The target is bacteriophage protein gp37, from Eubacteriales.

Target sequence: MLESINIRPYLAQYHDCIEEVTCGGESGEEARICDYAWILNTMMQCVEYNVSFHFKQTGAKFKRGNRIYQIDRKDQLTQAMKAGIDFRAVEK

Starting antibody Fv, with each chain numbered sequentially: VH: QVQLQESGPGLVKPSQTLSLSCTVSGGSVSDVDGYWSWIRQYPGKGLEWIGYIILLGMTIYNPSLKSRITISQHTSENQFSLKLNSVTVADTAVYYCARNGDGGIFDRALAIWGQGTMVTVSS VL: QSVLTQPPSASGSPGQSVTISCTGTSSDIGDYDYVSWYQHHPGKAPKLIISEDNKRPSGVPDRFSGSKSGNTASLTVSGLQAEDEAEYYCSSFGPGLRVVFGGGTKLTVL

This is the structural model for those sequences.
Amino acid sequence: MLESINIRPYLAQYHDCIEEVTCGGESGEEARICDYAWILNTMMQCVEYNVSFHFKQTGAKFKRGNRIYQIDRKDQLTQAMKAGIDFRAVEK
Amino acid sequence: QVQLQESGPGLVKPSQTLSLSCTVSGGSVSDVDGYWSWIRQYPGKGLEWIGYIILLGMTIYNPSLKSRITISQHTSENQFSLKLNSVTVADTAVYYCARNGDGGIFDRALAIWGQGTMVTVSS
Amino acid sequence: QSVLTQPPSASGSPGQSVTISCTGTSSDIGDYDYVSWYQHHPGKAPKLIISEDNKRPSGVPDRFSGSKSGNTASLTVSGLQAEDEAEYYCSSFGPGLRVVFGGGTKLTVL
Repeated sequence: MLESINIRPYLAQYHDCIEEVTCGGESGEEARICDYAWILNTMMQCVEYNVSFHFKQTGAKFKRGNRIYQIDRKDQLTQAMKAGIDFRAVEK
Repeated sequence: QVQLQESGPGLVKPSQTLSLSCTVSGGSVSDVDGYWSWIRQYPGKGLEWIGYIILLGMTIYNPSLKSRITISQHTSENQFSLKLNSVTVADTAVYYCARNGDGGIFDRALAIWGQGTMVTVSS
Repeated sequence: QSVLTQPPSASGSPGQSVTISCTGTSSDIGDYDYVSWYQHHPGKAPKLIISEDNKRPSGVPDRFSGSKSGNTASLTVSGLQAEDEAEYYCSSFGPGLRVVFGGGTKLTVL
């Protein structure tokens, strides 16, 4: 997730046919900053529309609050799992 | 340094709503990194997580209490609050507010605690 | 009922080591579920003594250590001192942003 994105219009129209939204940061040396607030905002939009959400990886540069973390490639997937922000849609 | 202080009535009658506030000082309740939590401890028993509120007003509640809980942020007072509806004697406890610390990137361990406030539910 | 299982009590003499266990299901204590430990003296707020399975916050003595293996986390208190007499709680943070606590262990220093 490279910047805050409003996906509510797509979720409002297509939530019945969307199985999952997946977000993550960029992993290379030229990686742009991925901000935790952007990831959480997207997850909240998915929860609002009961759409599954998956945080796949942090990327190489990850911002939380005022601090930017450099995350080695080997840790980017496991750190995203430890964030614990995945959401599974509830069957209706 | 962020500090937390609980406030609210010490005595509540059964069937009423318990309302508590947590005043934040040395920081802002609007901090996007904050997990603003409520925990309670029954007399002579262990700790029970009630829930927390995070950025954009998102709340996560203990499923066993979910139908009775409302946690809210009050930015103008730099506070967050707990409302627990329809209380019984079983809700008699010390209530704590708490926040995560400056730990690892996704560590949510509760490093900052208020002093606690005793709430008794009695006729 | 506590989701995480701790022994209700533990004891040791001054200078000895005591280990307190905390066991959960694979969904509560797994590879990606951070475990924390809290020390609680009656009448005071709980104090965080271990985070991220084995990290000590600033100001916590190095005689406190944590580990995690399989579905069990452990707190070891070495070089026991009288002030270590307290209740100790484990806590886990897993998927779904939920928080669970163990039932607590009363540590007595003999």

All structures and binding effects described here are computed predictions, not measurements.

## Variant 1

The starting design, the first parent sequence, has heavy-chain Phe106 mutated to Ser and light-chain Leu97 to Ala. Phe106 fills a pocket that includes target Tyr36, Phe55, Phe62 and Ala83, while Leu97 touches target Gly84 and Ile85.

The variant is predicted to bind much more weakly and is dropped. No reliable pose emerges, perhaps because two hydrophobic contacts shrink at once.

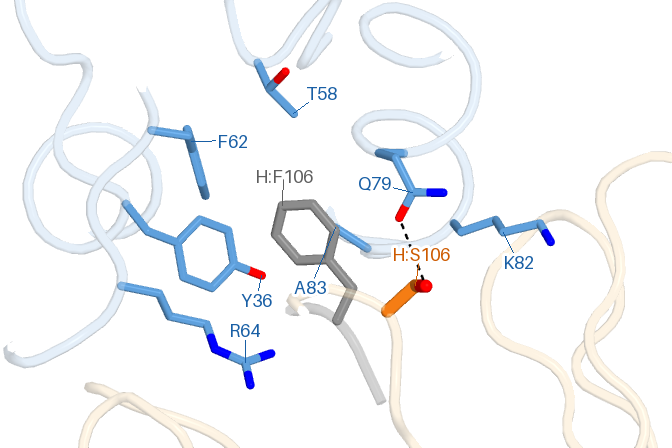
Heavy-chain Phe106 to Ser near target Tyr36, Phe62 and Gln79, with the old side chain gray, the new one orange and target residues blue. Throughout, dashed lines are the polar contacts of just the one model drawn; the text counts only contacts that most of the models share.

## Variant 2

Heavy-chain Val32 goes to Gln, heavy-chain Phe106 to Ile and light-chain Tyr32 to Ile. Val32 grazes target Gly65, Phe106 occupies its pocket, and Tyr32 rests against target Thr78, Met81 and Lys82.

Predicted binding is weaker, so the parent sequence stays. The pose is too uncertain to interpret, though losing two aromatic rings may cost packing.

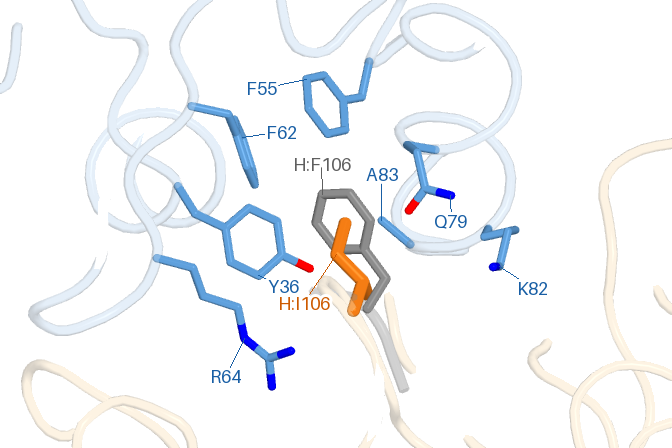
Heavy-chain Phe106 to Ile among target Tyr36, Phe55 and Phe62.

## Variant 3

The mutations are heavy-chain Met58 to Leu and light-chain Tyr34 to Pro. Met58 lies against target Met43 and Met44, and Tyr34 against target Lys82.

This variant is predicted to bind more tightly and becomes the parent sequence. Leu58 meets target Leu40 and Met44, Pro34 keeps the Lys82 contact, and heavy-chain Tyr35 moves its hydrogen bond from target Tyr36 to Arg64. Both new residues are less flexible, which may lower the cost of binding.

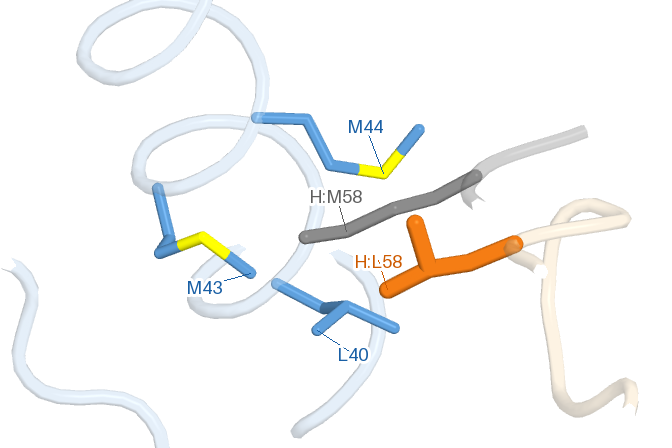
Heavy-chain Met58 to Leu beside target Leu40, Met43 and Met44.

## Variant 4

Heavy-chain Gly104 changes to Pro, light-chain Phe93 to Pro and light-chain Gly96 to Asn. Only Gly96 has a steady contact, a backbone hydrogen bond with target Gly84.

The model predicts weaker binding, and none is kept. Asn96 reaches target Phe87 and the Arg88 backbone, Pro104 bonds to target Arg64 through its backbone, and Pro93 stays clear. Heavy-chain Tyr35 loses Arg64, possibly because proline reshapes the nearby CDR-H3 loop.

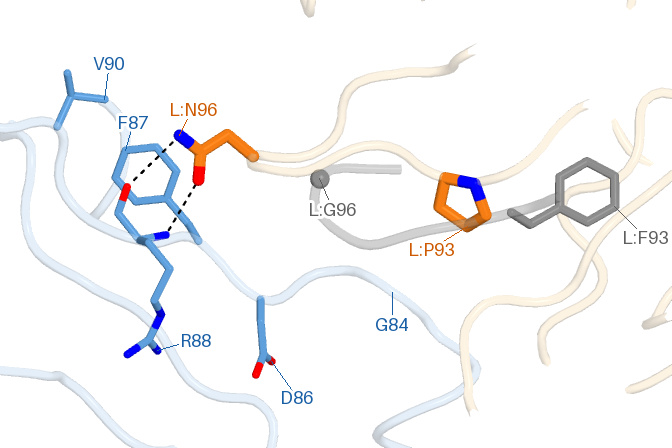
Light-chain Gly96 to Asn and Phe93 to Pro, with target Gly84, Phe87 and Arg88.

## Variant 5

Heavy-chain Val32 to Ile and Phe106 to Thr accompany light-chain Gly96 to Asn. Val32 touches target Gly65, Phe106 sits in its pocket, and Gly96 bonds to target Gly84.

Predicted binding is about the same, and the parent sequence stands. In a shifted pose, Ile32 meets target Ala37 and Asn96 engages Phe87 and Arg88. Thr106 retains target Tyr36, Phe62 and Ala83 and hydrogen-bonds to the side chain and backbone of Gln79. These gains may be offset by lost hydrogen bonds to target Arg64.

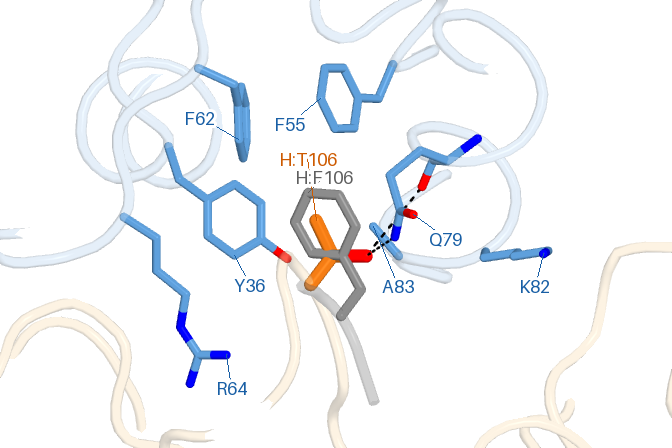
Heavy-chain Phe106 to Thr with target Tyr36, Phe62, Gln79 and Ala83.

## Variant 6

This variant combines heavy-chain Val32 to Ile, heavy-chain Gly104 to Pro and light-chain Gly96 to Asn. Val32 and Gly96 contact target Gly65 and Gly84 respectively, while Gly104 has no steady partner.

It is predicted to bind more weakly and is set aside. Ile32 again finds target Ala37, and Asn96 finds Phe87 and Arg88. Both variants with Pro104 fall behind while variant 5 does not, which casts suspicion on that proline without isolating it.

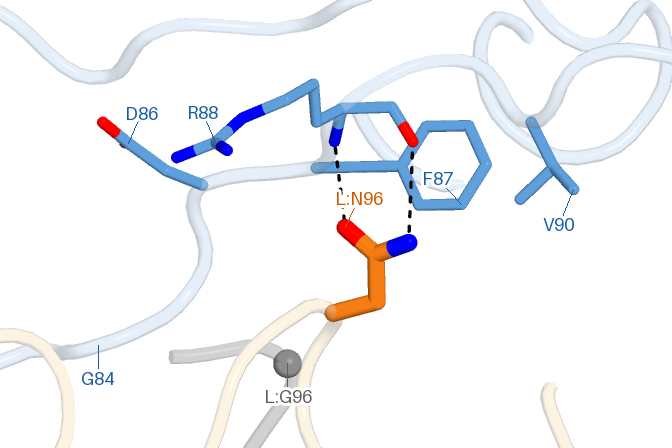
Light-chain Gly96 to Asn near target Gly84, Phe87 and Arg88.

## Variant 7

In the light chain, Pro34 becomes Gly and Leu97 becomes Ser. Pro34 touches target Lys82, and Leu97 lies on target Ile85 while bonding to the Gly84 backbone.

Weaker binding is predicted, so both are discarded. Ser97 still bonds to Gly84 but loses Ile85, and Gly34 makes no lasting contact. The smaller residues probably give up useful nonpolar surface.

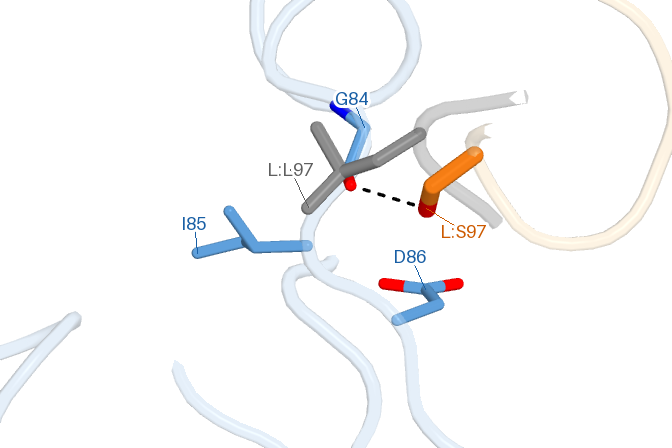
Light-chain Leu97 to Ser by target Gly84 and Ile85, with the old binder laid onto the new pose.

## Variant 8

Heavy-chain Tyr35 goes to Asp and Leu56 to Gln. Tyr35 leans on and hydrogen-bonds to target Arg64, and Leu56 covers target Leu40, Asn41 and Met44.

The pair is predicted to bind more weakly and is not kept. Asp35 forms a salt bridge with Arg64, but heavy-chain Asp33 loses its own, and Gln56 disengages. One salt bridge apparently just replaces another while packing is lost.

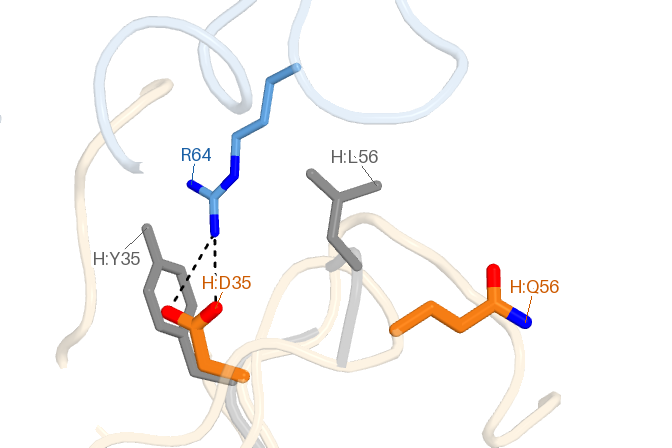
Heavy-chain Leu56 to Gln and Tyr35 to Asp with target Arg64, the old binder laid onto the new pose.

## Variant 9

Heavy-chain Ile105 changes to Gln and Arg108 to Met. Ile105 nestles against target Phe62 and Tyr69, its backbone bonded to Arg64, while Arg108 brushes target Lys82, Ala83 and Gly84.

Binding is predicted to weaken, leaving the parent sequence in place. The antibody docks differently, with Gln105 at target Ala37 and Gly65 and Met108 out of contact. A polar amide probably suits the aromatic patch less than isoleucine does.

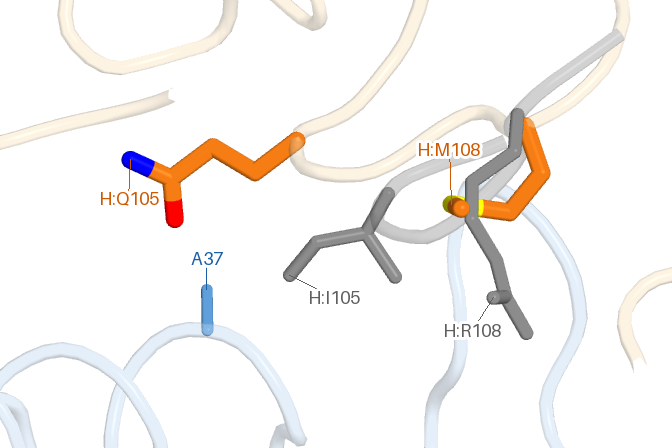
Heavy-chain Ile105 to Gln and Arg108 to Met with target Ala37, the old binder laid onto the new pose.

## Variant 10

Heavy-chain Phe106 to Thr joins light-chain Phe93 to Pro and Gly96 to Asn. Phe106 holds the pocket by target Tyr36 and Phe62, Phe93 has no steady contact, and Gly96 bonds to target Gly84.

The combination is predicted to bind more tightly and is the new parent sequence. The pose shifts, with Thr106 bonding twice to target Gln79 and Asn96 engaging Phe87 and Arg88. Threonine's methyl and hydroxyl plausibly suit a greasy pocket with a polar edge. Variant 5 has both residues too, so adding Pro93 or retaining heavy-chain Val32 appears to make the difference.

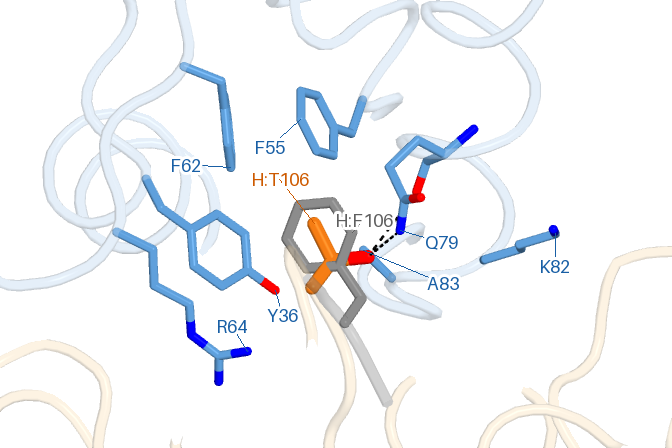
Heavy-chain Phe106 to Thr amid target Tyr36, Phe62, Gln79 and Ala83.

## Variant 11

Heavy-chain Ile105 becomes Leu, light-chain Tyr32 becomes Arg and light-chain Asn96 becomes Ser. Ile105 contacts target Phe62, Tyr69, Ile71 and Gln79, Tyr32 contacts Thr78, Met81 and Lys82, and Asn96 contacts Phe87 and Arg88.

Much weaker binding is predicted, and the variant is dropped. The model finds no dependable pose. Three contact sites change together, and arginine near target Lys82 could add repulsion.

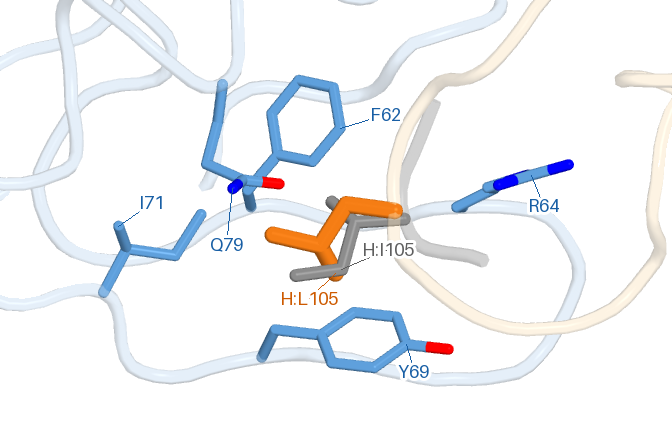
Heavy-chain Ile105 to Leu near target Phe62, Tyr69 and Ile71.

## Variant 12

Heavy-chain Leu56 goes to Ala and Gly103 to Gln. Neither touches the target steadily in the parent sequence.

The variant is predicted to bind more tightly, and both mutations carry forward. Neither new residue makes steady contact, but heavy-chain Ile54 gains target Leu40 and the heavy-chain Gly101 backbone bonds to target Arg64. The benefit seems indirect, perhaps from how the loops settle.

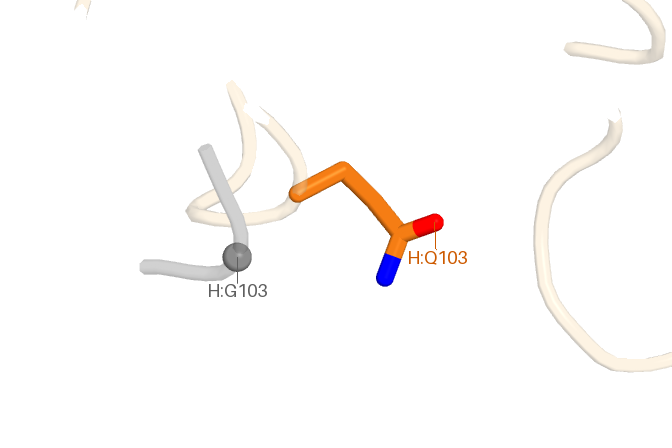
Heavy-chain Gly103 to Gln, with no target residue close enough to draw.

## Variant 13

Heavy-chain Leu55 to Met and Gly104 to Ala come with light-chain Asn96 to Thr. Leu55 lies across target Leu40, Asn41 and Met44, the Gly104 backbone bonds to target Arg64, and Asn96 engages target Phe87 and Arg88.

These are predicted to weaken binding greatly and are not adopted. Met55 trades Asn41 for target Ala37, and Ala104 keeps its bond. Thr96 only skims Phe87 and loses Arg88, which may account for part of the drop.

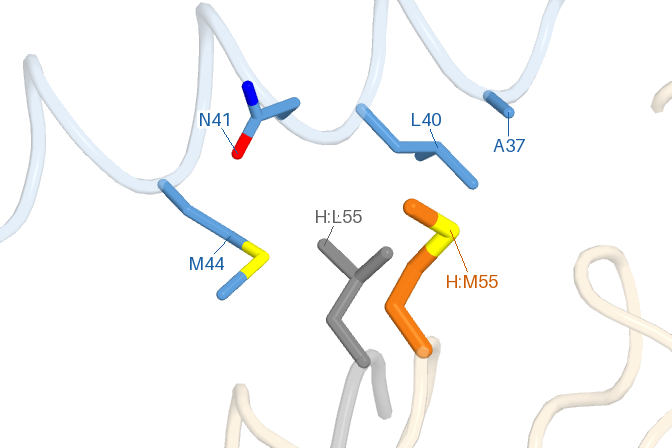
Heavy-chain Leu55 to Met beside target Ala37, Leu40, Asn41 and Met44.

## Variant 14

Heavy-chain Asp31 changes to Glu, heavy-chain Gly34 to Lys and light-chain Pro34 to Asp. Only Pro34 has a steady contact, with target Lys82.

The variant is predicted to bind far more weakly, so the parent sequence remains. In a different pose, Asp34 forms a salt bridge with target Arg67 and a hydrogen bond with Tyr69, while Glu31 and Lys34 stay unengaged. These polar bonds probably cannot repay the loss of the earlier fit.

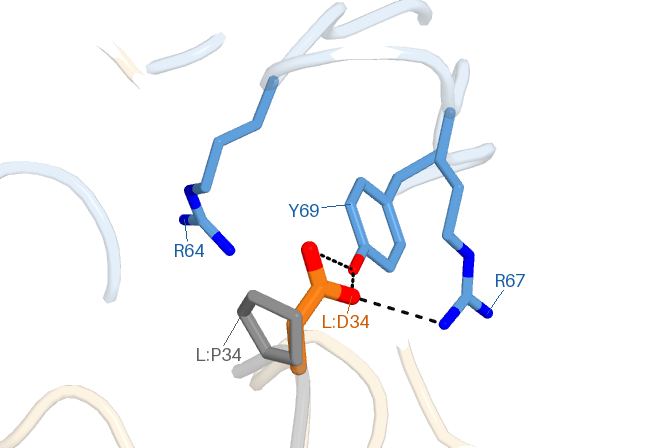
Light-chain Pro34 to Asp with target Arg67 and Tyr69, the old binder laid onto the new pose.

## Variant 15

Heavy-chain Leu55 becomes Phe and light-chain Pro34 becomes Leu. Leu55 touches target Leu40, Asn41 and Met44, and Pro34 touches target Lys82.

Predicted binding falls sharply, and neither is kept. Both new residues retain the same partners, and heavy-chain Ile54 moves from target Leu40 to Met44. The contacts do not explain so large a loss.

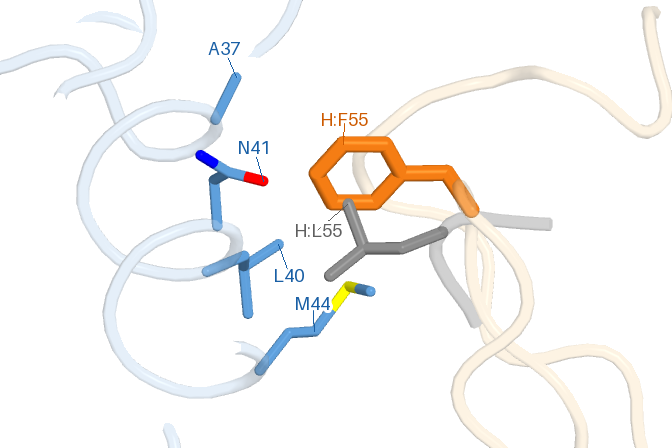
Heavy-chain Leu55 to Phe against target Leu40, Asn41 and Met44.

## Variant 16

Heavy-chain Tyr35 goes to Phe, heavy-chain Gln103 back to Gly, and light-chain Ile29 to Asp. Tyr35 now only grazes target Tyr36, Leu40 and Ile85, and the others have no steady contact.

Tighter binding is predicted, making this the parent sequence. Phe35 lightly touches target Leu40 and Ile85, Gly103 brushes Arg67 and Tyr69, and Asp29 approaches Arg88. The heavy-chain Gly104 backbone gains a bond to target Tyr69, and light-chain Pro93 meets target Gly84. Shedding an unpaired hydroxyl, freeing the loop and placing an acid near arginine could each help.

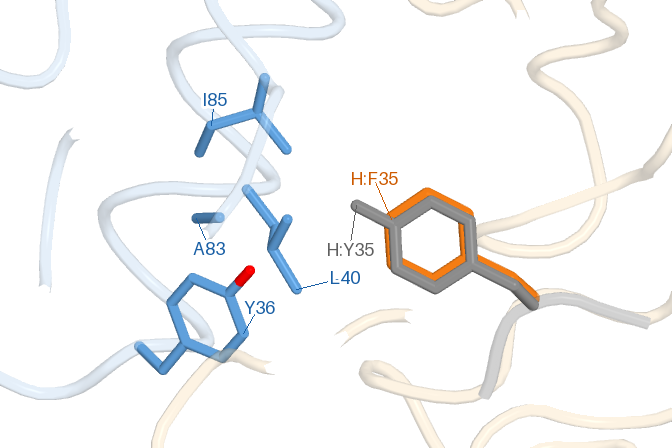
Heavy-chain Tyr35 to Phe near target Tyr36, Leu40 and Ile85.

## Variant 17

Heavy-chain Asp33 to Gln is combined with light-chain Asn96 to Tyr and Leu97 to Ile. Asp33 touches target Tyr36 and forms a salt bridge with Arg64, Asn96 bonds to the target Arg88 backbone, and Leu97 contacts target Met43 and Ile85.

The variant is predicted to bind much more weakly and is discarded. Tyr96 extends to target Val90, and Ile97 to Asp86 and Phe87, but the bond to Arg88 disappears. Neutral Gln33 hydrogen-bonds to Arg64, whose salt bridge passes to heavy-chain Asp102. Broader packing seems not to replace the original polar contacts.

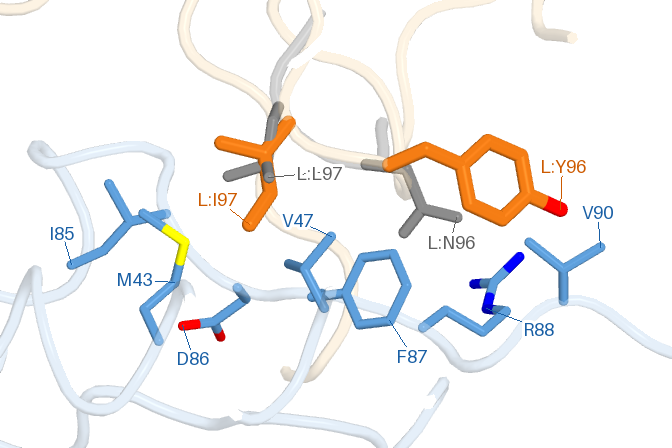
Light-chain Leu97 to Ile and Asn96 to Tyr with target Met43, Ile85, Phe87 and Arg88.

## Variant 18

Heavy-chain Asp33 changes to Gln and Leu58 to Tyr. Asp33 pairs with target Arg64, and Leu58 sits against target Met43, Met44 and Val47.

Binding is predicted to be weaker, so the parent sequence is unchanged. Gln33 touches Arg64 without a salt bridge. Tyr58 hydrogen-bonds to target Arg8 but keeps only Met44 of its nonpolar partners. Either loss could contribute.

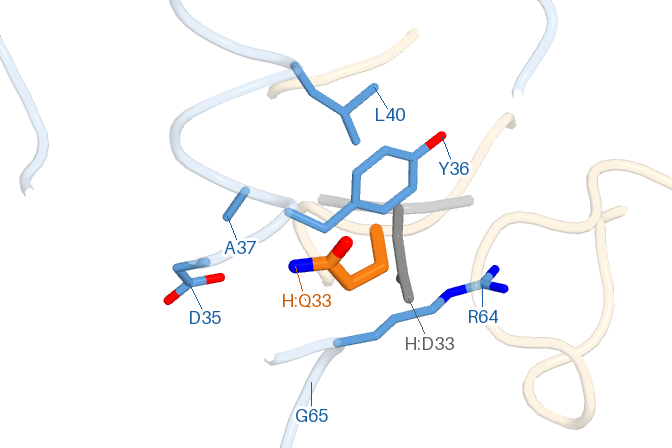
Heavy-chain Asp33 to Gln near target Ala37, Arg64 and Gly65.

## What the target favors

Variant 16 is the best design overall, predicted to bind far more tightly than the start, with a confidently modelled interface. It carries heavy-chain Phe35, Ala56, Leu58 and Thr106 and light-chain Asp29, Pro34, Pro93 and Asn96.

Final sequence: VH: QVQLQESGPGLVKPSQTLSLSCTVSGGSVSDVDGFWSWIRQYPGKGLEWIGYIILAGLTIYNPSLKSRITISQHTSENQFSLKLNSVTVADTAVYYCARNGDGGITDRALAIWGQGTMVTVSS VL: QSVLTQPPSASGSPGQSVTISCTGTSSDDGDYDPVSWYQHHPGKAPKLIISEDNKRPSGVPDRFSGSKSGNTASLTVSGLQAEDEAEYYCSSPGPNLRVVFGGGTKLTVL

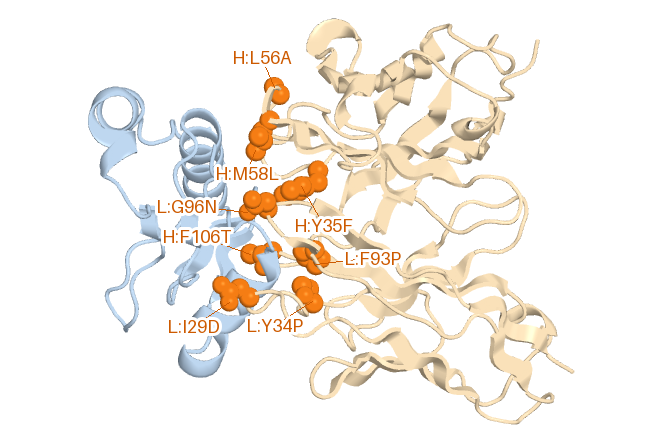
The final complex, with the target pale blue, the binder pale orange and side chains that differ from the start as orange spheres.

Because mutations come in groups, preferences at single positions are inferences. The predictions favor aliphatic residues on the target's helical strip from Leu40 to Val47, supplied by heavy-chain Ile54, Leu55 and Leu58 and light-chain Leu97. They favor heavy-chain Ile105 against target Phe62, Tyr69 and Ile71, beside a Thr106 that both packs and bonds to target Gln79.

Target Arg64 is best served in the models by acidic heavy-chain Asp33 and the backbones of heavy-chain Gly101 and Gly104. In the light chain, the predictions favor compact Pro34 at target Lys82 and the amide of Asn96 at the target Arg88 backbone.

They disfavor variants that put aromatic rings at heavy-chain 55 or 58, replace heavy-chain Gly104, neutralize heavy-chain Asp33, shrink light-chain Leu97, or exchange light-chain Pro34 or Asn96. New salt bridges and wider packing bring no predicted gain where they displace these contacts.